# Designing a minibinder against HycA

The target is the formate hydrogenlyase regulator HycA from Cronobacter dublinensis.

Target sequence: MILSELSQKAEFIADRHRCLQAHWHTYCNTLVQAITLSRQKLHHSLGCEPQNGLCFFLFEHFAIRVEQAEGFNCRTINYLIARRDGRDETLLATAQLDTQGRLDGAVDIRDREKVLAHYLDHIGAVYDGLYDAVQHDAPLRISDILAARDASSH

Starting binder sequence: NDFLEEFSDEELIIYAKWVANQAKQAIKEGSPFAKEYIELLIQIARELIERKDYEKAKKVKEMILELIQ

Co-folded model of the target and the binder:
């Protein structure tokens, strides 16, 4: 393999990495704008200083994290639920961010209303579990949120 | 960024804090996206000045100054 052939491959790899990171930053920015505007209706607040992606606090007790999955060129977005202190962190859902800037092949990452709707679909089990626990005067555990998600997927 | 007009003054501060944290992380990593986040902070400060909310505009300017030190 000669230098010119390897250089062409290196340029392609670097361009695709830059593109993925640009789409990731765009998605995060769009979602944060949507959450900032909707935070009172959703009872979300922006968390500070995530090492990767986004952190939203919910009812002063839970954290929802949105992160780019581990791995070079990984196009998976992870949605996680945890306690506010980060304990009991568990995967809720995933989405795919394609090369054309769409979530799951359909949602344009620049469309703030559709990005919000997509996010709510992926974390809706949190509200289902919380609503159910409060309605029955029961304490909520992270395992109850996961049970609500699994029940709706049947 | 025409979308800034949709935000209340309080929402602009909330958003600016997030943007500043992104800029700080990008600077630490040597990322080219740091410049875009700093420019966004400048736009937020300008919007608050246009609204005559000088107290909140000063807070955003302090975020910018902290990043460029």
């Amino acid at each position: 393999m000669i230098l010119s052939e390897l250089s062409q491959k290196a340029e392609f790899i670097a361009d695709r990495h830059r593109c993925l990171q640009a789409h990731w930053h765009t998605y995060c920015n769009t979602l944060v704008q949507a959450i900032t505007l909707s935070r009172q209706k959703l009872h979300h607040s922006l968390g500070c200083e995530p090492q990767n992606g986004l952190c939203f606090f919910l009812f002063e007790h839970f954290a929802i994290r949105v992160e780019q999955a581990e791995g070079f060129n990984c196009r998976t977005i992870n949605y996680l639920i945890a306690r506010r202190d980060g304990r009991d962190e568990t995967l809720l859902a995933t989405a795919q961010l394609d090369t054309q800037g769409r979530l799951d092949g359909a949602v344009d990452i620049r469309d703030r209303e559709k990005v919000l709707a997509h996010y709510l679909d992926h974390i809706g089990a949190v509200y289902d579990g919380l609503y159910d626990a409060v309605q029955h005067d029961a304490p909520l555990r992270i395992s109850d949120i996961l049970a609500a998600r699994d029940a709706s997927s049947h | 960024n025409d979308f800034l007009e949709e935000f209340s003054d309080e929402e602009l501060i909330i958003y600016a804090k997030w943007v500043a944290n992104q800029a700080k992380q990008a600077i630490k990593e040597g990322s080219p996206f740091a410049k875009e986040y700093i420019e966004l902070l400048i736009q937020i400060a300008r919007e608050l000045i246009e609204r005559k909310d000088y107290e909140k505009a000063k807070k955003v300017k302090e975020m910018i100054l902290e990043l460029i030190q």

All structures and binding outcomes here are computed predictions, and none has been measured.

## Step 1: Position 11

The first substitution is E to Y at position 11. The binder's E11 rests against target T36 and forms a salt bridge with target R39. With tyrosine, the binder is predicted to fall far short of the starting design, which remains the current lead.

The ring reaches both residues but cannot pair with arginine's charge, a likely cause of the loss. The binder also repositions, breaking its E6 salt bridge to target R112.

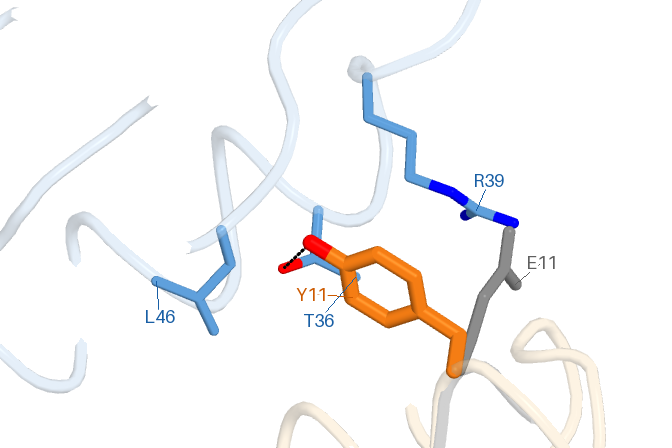
E to Y at position 11 near target T36, R39 and L46, with the old binder overlaid on the new pose, the old side chain gray, the new one orange and target residues blue. The close-ups each come from a single predicted structure, whose polar contacts are dashed; some don't hold up in repeat predictions, and the text doesn't count them.

## Step 2: Positions 6, 18 and 21

This step combines E to L at position 6, W to Y at position 18 and N to Y at position 21. On the target, E6 pairs with R112, W18 lies against C28, N29, V32 and L54, and N21 touches E49. The variant is predicted to engage HycA less strongly than the current lead and is dropped.

Both tyrosines make new hydrogen bonds, Y18 to target N29 and Y21 to the backbone of target E49 and P50. However, position 6 loses its salt bridge and binder Y15 loses its bond to N29. No single substitution can be blamed.

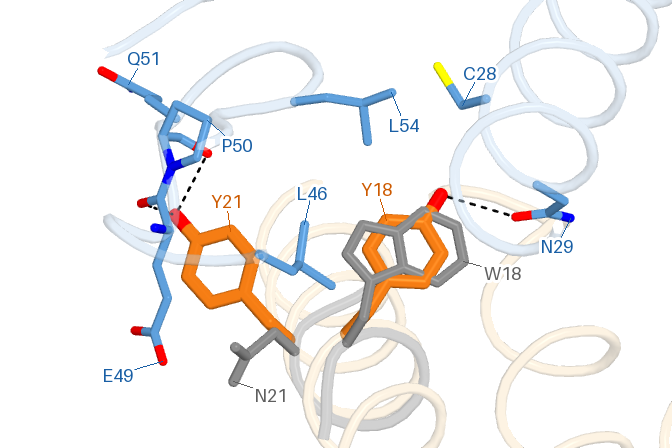
W to Y at position 18 and N to Y at position 21, with target C28, N29, L46, E49, P50, Q51 and L54.

## Step 3: Position 15

Next comes Y to H at position 15. The tyrosine hydrogen-bonds to target N29 and Q33 and leans on V32 and Q33. As long as histidine is included, the binder is expected to underperform the current lead, so tyrosine stays.

Histidine keeps every contact except the hydrogen bond to Q33. Its shorter side chain probably cannot serve both amides at once.

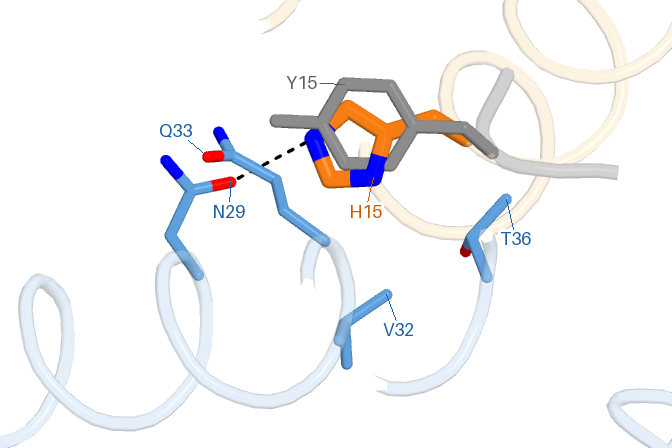
Y to H at position 15, beside target N29, V32, Q33 and T36.

## Step 4: Positions 6, 21 and 33

The substitutions are E to Y at position 6, N to Y at position 21 and F to H at position 33. In the current lead, E6 pairs with target R112, N21 meets target E49, and F33 covers target Q21, A22 and H25. Carrying all three, the binder forms a far weaker predicted interaction, and none is kept.

Y21 reaches target P50, Q51 and N52, but Y6 trades the salt bridge for contact with target L37, and H33 retains only A22. Either loss could contribute.

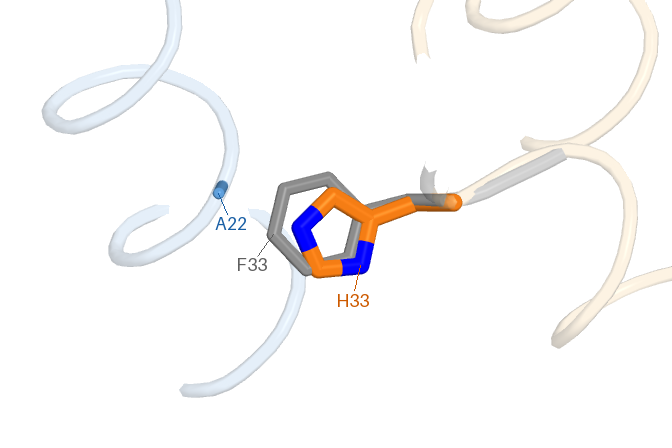
F to H at position 33 near target A22, with the old binder overlaid on the new pose.

## Step 5: Position 21

Here the substitution is N to A at position 21, where asparagine touches target E49. The alanine binder is predicted to outbind the current lead and replaces it.

A21 contacts target C48 instead. A small side chain plausibly fits more comfortably against this loop of the target.

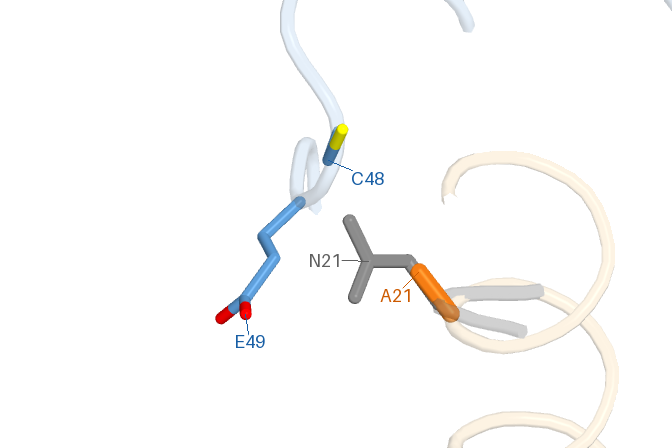
N to A at position 21, beside target C48 and E49.

## Step 6: Position 2

This step makes D to E at position 2, in the binder's opening loop, where aspartate has no lasting contact with HycA. The variant is predicted to engage the target about as strongly as the current lead, which stands.

Glutamate finds no consistent partner either, so its extra length probably matters little.

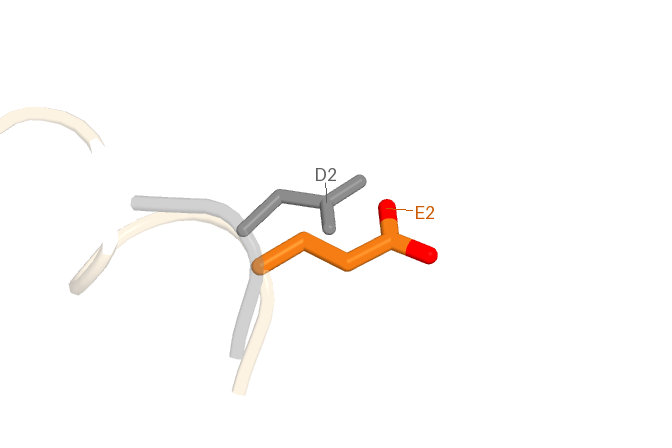
D to E at position 2, with no target residue near enough to show.

## Step 7: Position 7

Now consider F to P at position 7, a loop residue whose ring spans target Q33, T36 and L37. With proline included, the binder is expected to underperform the current lead by a wide margin, so phenylalanine stays.

Proline reaches only L37, and the binder's E6 loses its salt bridge to target R112. Less buried surface and a more constrained backbone may both be responsible.

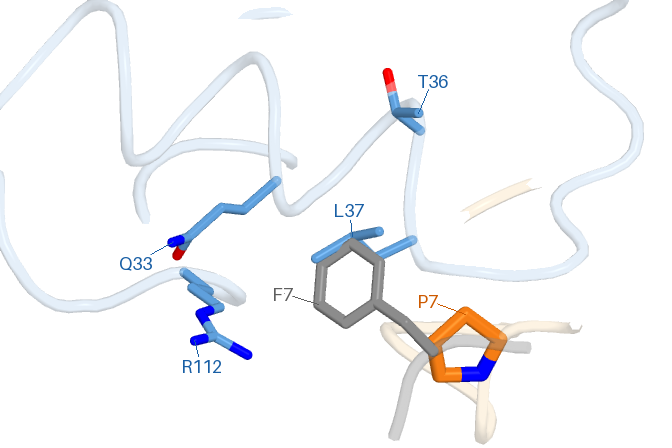
F to P at position 7, with target Q33, T36, L37 and R112.

## Step 8: Position 3

The substitution is F to V at position 3, where the ring rests on target Q33. Carrying valine, the binder forms a predicted interaction that roughly matches the current lead's, and the change is not adopted.

Valine only grazes target Q33 and R112, suggesting that the ring contributes little.

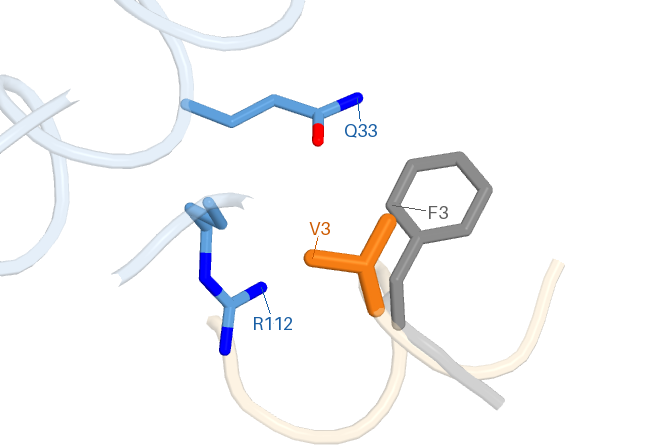
F to V at position 3, near target Q33 and R112.

## Step 9: Position 25

Next is Q to Y at position 25, on the binder's first helix, where glutamine makes no persistent target contact. The binder with tyrosine is predicted to outbind the current lead and takes its place.

The ring lies along target P50, Q51 and N52. Binder A21 and K24 now also touch P50, and binder Q22 hydrogen-bonds to the Q51 backbone. Aromatic rings often sit well against proline, and this one appears to extend the interface along the loop.

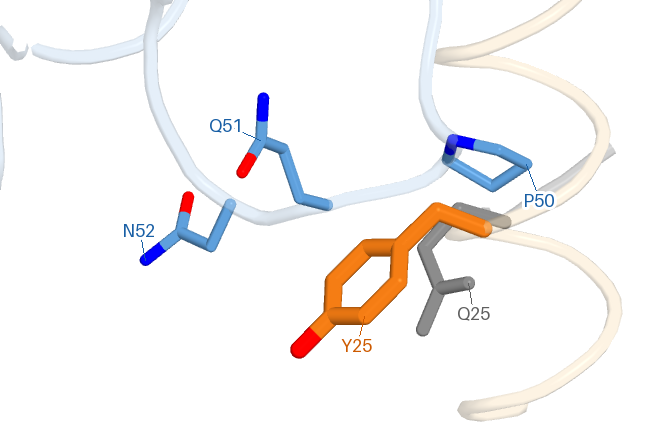
Q to Y at position 25, with target P50, Q51 and N52.

## Step 10: Position 33

This step makes F to L at position 33, on the binder's second helix, facing target Q21, A22 and H25. The variant is predicted to engage HycA far less strongly than the current lead and is set aside.

Leucine holds only H25. Contacts rearrange elsewhere too, with binder W18 losing target L46 and binder A21 moving from target C48 and P50 to E49. Hydrophobicity alone seems insufficient without the broad ring.

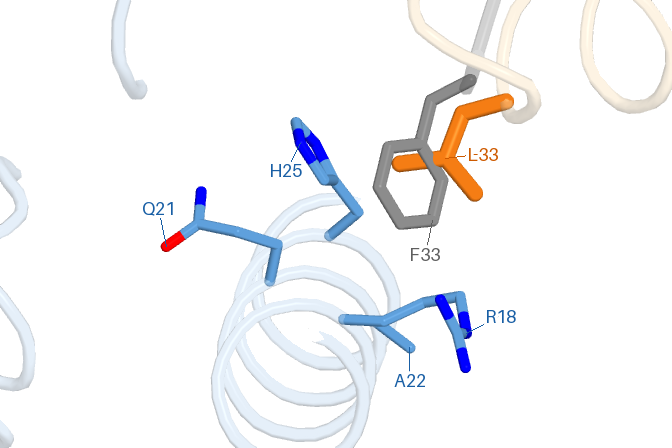
F to L at position 33, with target R18, Q21, A22 and H25.

## Step 11: Position 11

E to Y at position 11 is now tested in a binder carrying A21 and Y25. Glutamate still touches target T36 and pairs with R39. With tyrosine included, the binder is expected to underperform the current lead, so glutamate stays.

As in step 1, tyrosine touches both residues without a salt bridge. A new contact between binder K17 and target C48 apparently does not compensate.

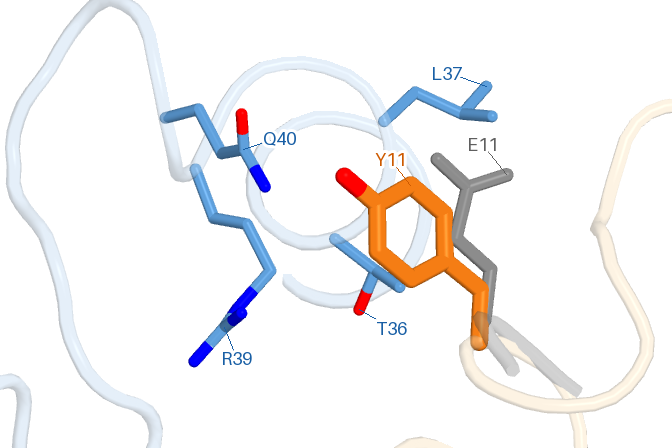
E to Y at position 11, with target T36, L37, R39 and Q40.

## Step 12: Positions 7, 14 and 15

This step combines F to N at position 7, I to G at position 14 and Y to V at position 15. On the target, F7 touches Q33 and L37, I14 touches T36, R39 and L46, and Y15 bonds to N29 and Q33. Carrying these, the binder forms a far weaker predicted interaction than the current lead and is discarded.

The binder sits differently, with N7 disengaged and G14 and V15 merely brushing target C48 and L46, respectively. Together, the smaller residues probably remove too much contact surface.

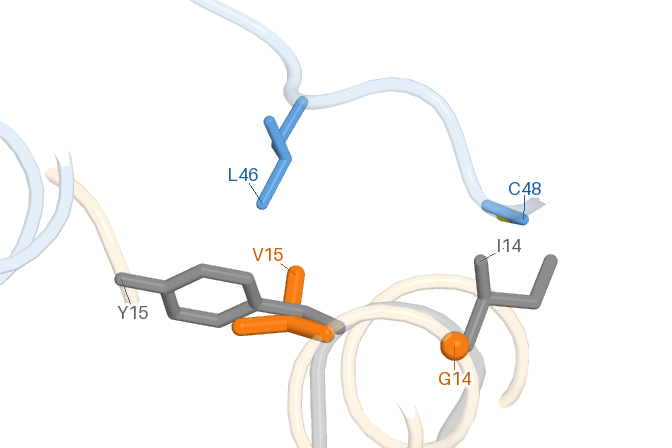
Y to V at position 15 and I to G at position 14 near target L46 and C48, with the old binder overlaid on the new pose.

## Step 13: Position 3

F to V at position 3 returns, with the ring still against target Q33. The valine binder is predicted to roughly match the current lead, which is retained.

This time valine keeps the Q33 contact, so a smaller side chain seems adequate.

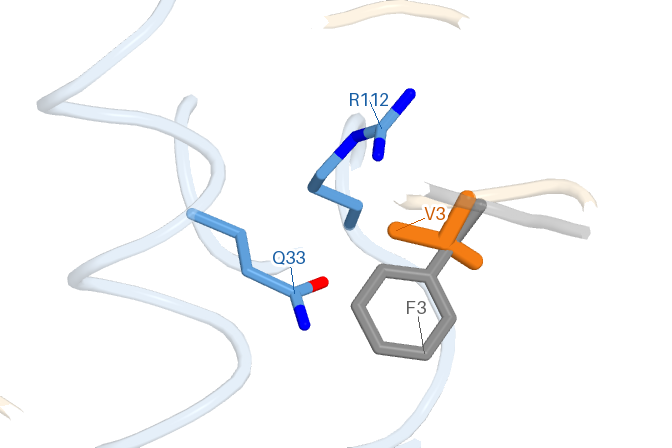
F to V at position 3, beside target Q33 and R112.

## Step 14: Positions 11, 21 and 36

The substitutions are E to D at position 11, A to S at position 21 and E to F at position 36. E11 contacts target T36 and R39, A21 touches target C48 and P50, and E36 has no regular partner. The variant is predicted to engage HycA more strongly than the current lead, and all three are carried forward.

D11 preserves the salt bridge, S21 stays against C48, and F36 adds contact with target H25 and N29. The backbone of binder F3 also bonds to target R112. The added ring is a plausible contributor, but its effect is not isolated.

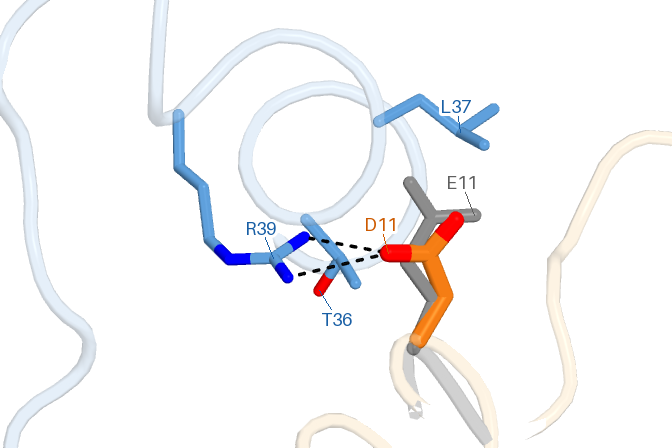
E to D at position 11, with target T36, L37 and R39.

## Step 15: Position 33

Next comes F to Q at position 33, whose ring covers target Q21, A22 and H25. As long as glutamine is included, the binder is expected to underperform the current lead, so phenylalanine stays.

Like leucine, glutamine retains only H25, and binder W18 again loses target L46. Polar and aliphatic replacements both seem to lack the ring's coverage.

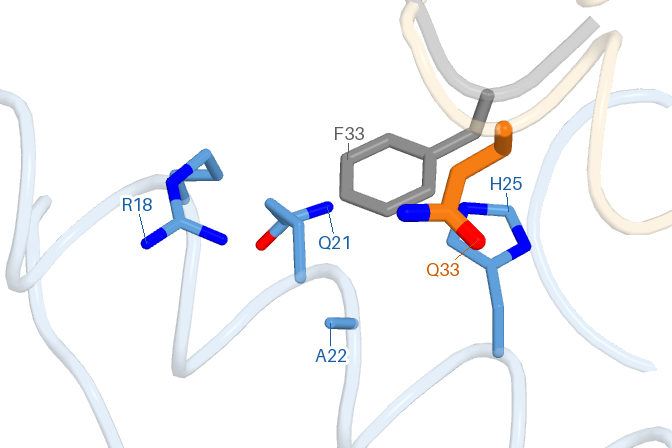
F to Q at position 33, with target R18, Q21, A22 and H25.

## Step 16: Positions 7, 21 and 24

This step makes F to Y at position 7, S to L at position 21 and K to E at position 24. On the target, F7 spans Q33, T36 and L37, S21 meets C48, and K24 meets P50. Carrying these, the binder forms a far weaker predicted interaction, and the current lead stands.

Y7 keeps its contacts and adds hydrogen bonds to target R112 and the Q33 backbone. However, L21 only skims target E49, E24 disengages, and binder Q22 loses its bond to target Q51. A loosened hold on that loop may explain the result, though the three effects cannot be separated.

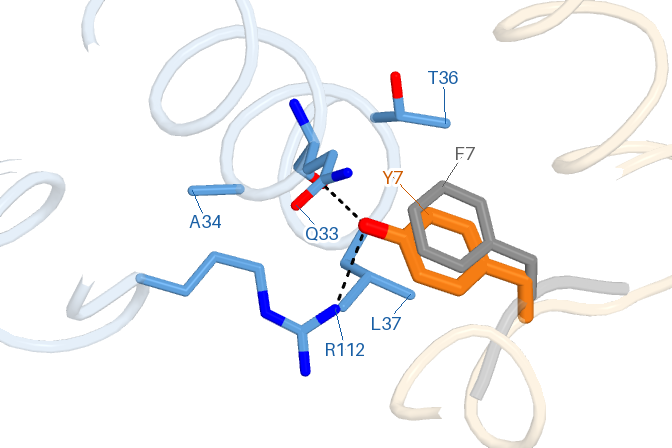
F to Y at position 7, with target Q33, A34, T36, L37 and R112.

## Step 17: Positions 14, 21 and 33

The substitutions are I to E at position 14, S to A at position 21 and F to I at position 33. On the target, I14 touches R39, S21 touches C48, and F33 covers Q21, A22 and H25. This binder is predicted to fall far below the current lead and is not kept.

E14 hardly reaches target R39 or L46 and forms no salt bridge, A21 meets target E49, and I33 keeps only H25. The last change echoes steps 10 and 15, but need not be the sole cause.

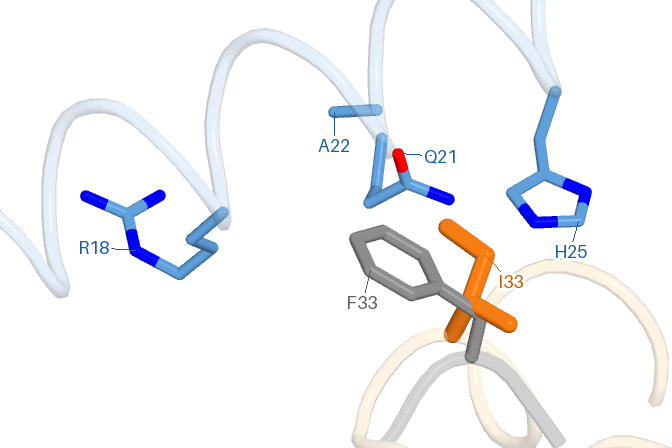
F to I at position 33, with target R18, Q21, A22 and H25.

## Step 18: Position 3

The substitution is again F to V at position 3, which now touches target Q33 and bonds through its backbone to R112. The variant is predicted to engage HycA about as strongly as the current lead, so phenylalanine remains.

Valine contacts both residues without that hydrogen bond, again suggesting a tolerant position.

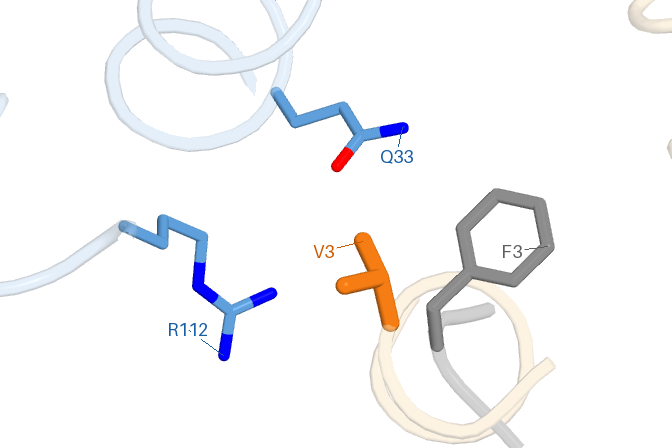
F to V at position 3, with target Q33 and R112.

## What the predictions favor

The best design comes from step 14 and differs from the start by D11, S21, Y25 and F36. Its interface is modelled with confidence, and its predicted binding is far stronger than the starting design's.

Final binder sequence: NDFLEEFSDEDLIIYAKWVASQAKYAIKEGSPFAKFYIELLIQIARELIERKDYEKAKKVKEMILELIQ

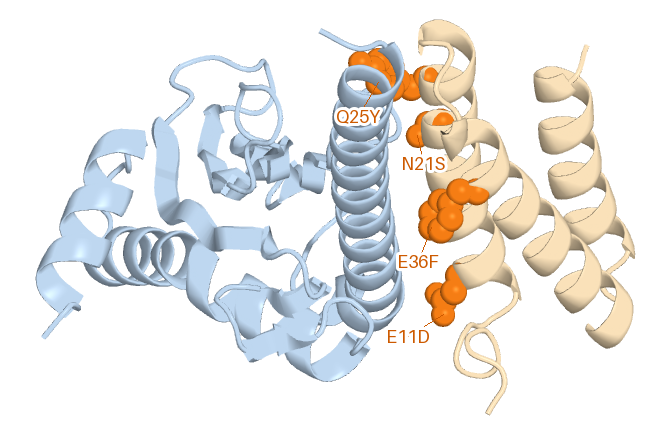
The whole final complex, with the target pale blue, the binder pale orange and side chains that differ from the start as orange spheres.

The predictions favor aromatic coverage of HycA's helical surface. Binder F7 spans target Q33, T36 and L37, binder Y15 bonds to target N29 and Q33, and binder F33 covers target Q21, A22 and H25. Binder I14, W18, F36 and Y37 add further contact, although none is tested alone.

Along the target's loop from C48 to N52, the models favor a small residue at binder position 21, alanine or serine, and tyrosine at position 25. They also favor an acid at binder position 11 opposite target R39. Binder E6 pairs similarly with target R112, with less direct evidence of its value. Positions 2 and 3 tolerate the substitutions tried.

The changes to avoid, on these predictions, are removing the charge at position 11, shortening Y15, putting proline at position 7 and replacing F33 with a side chain that covers less of its patch.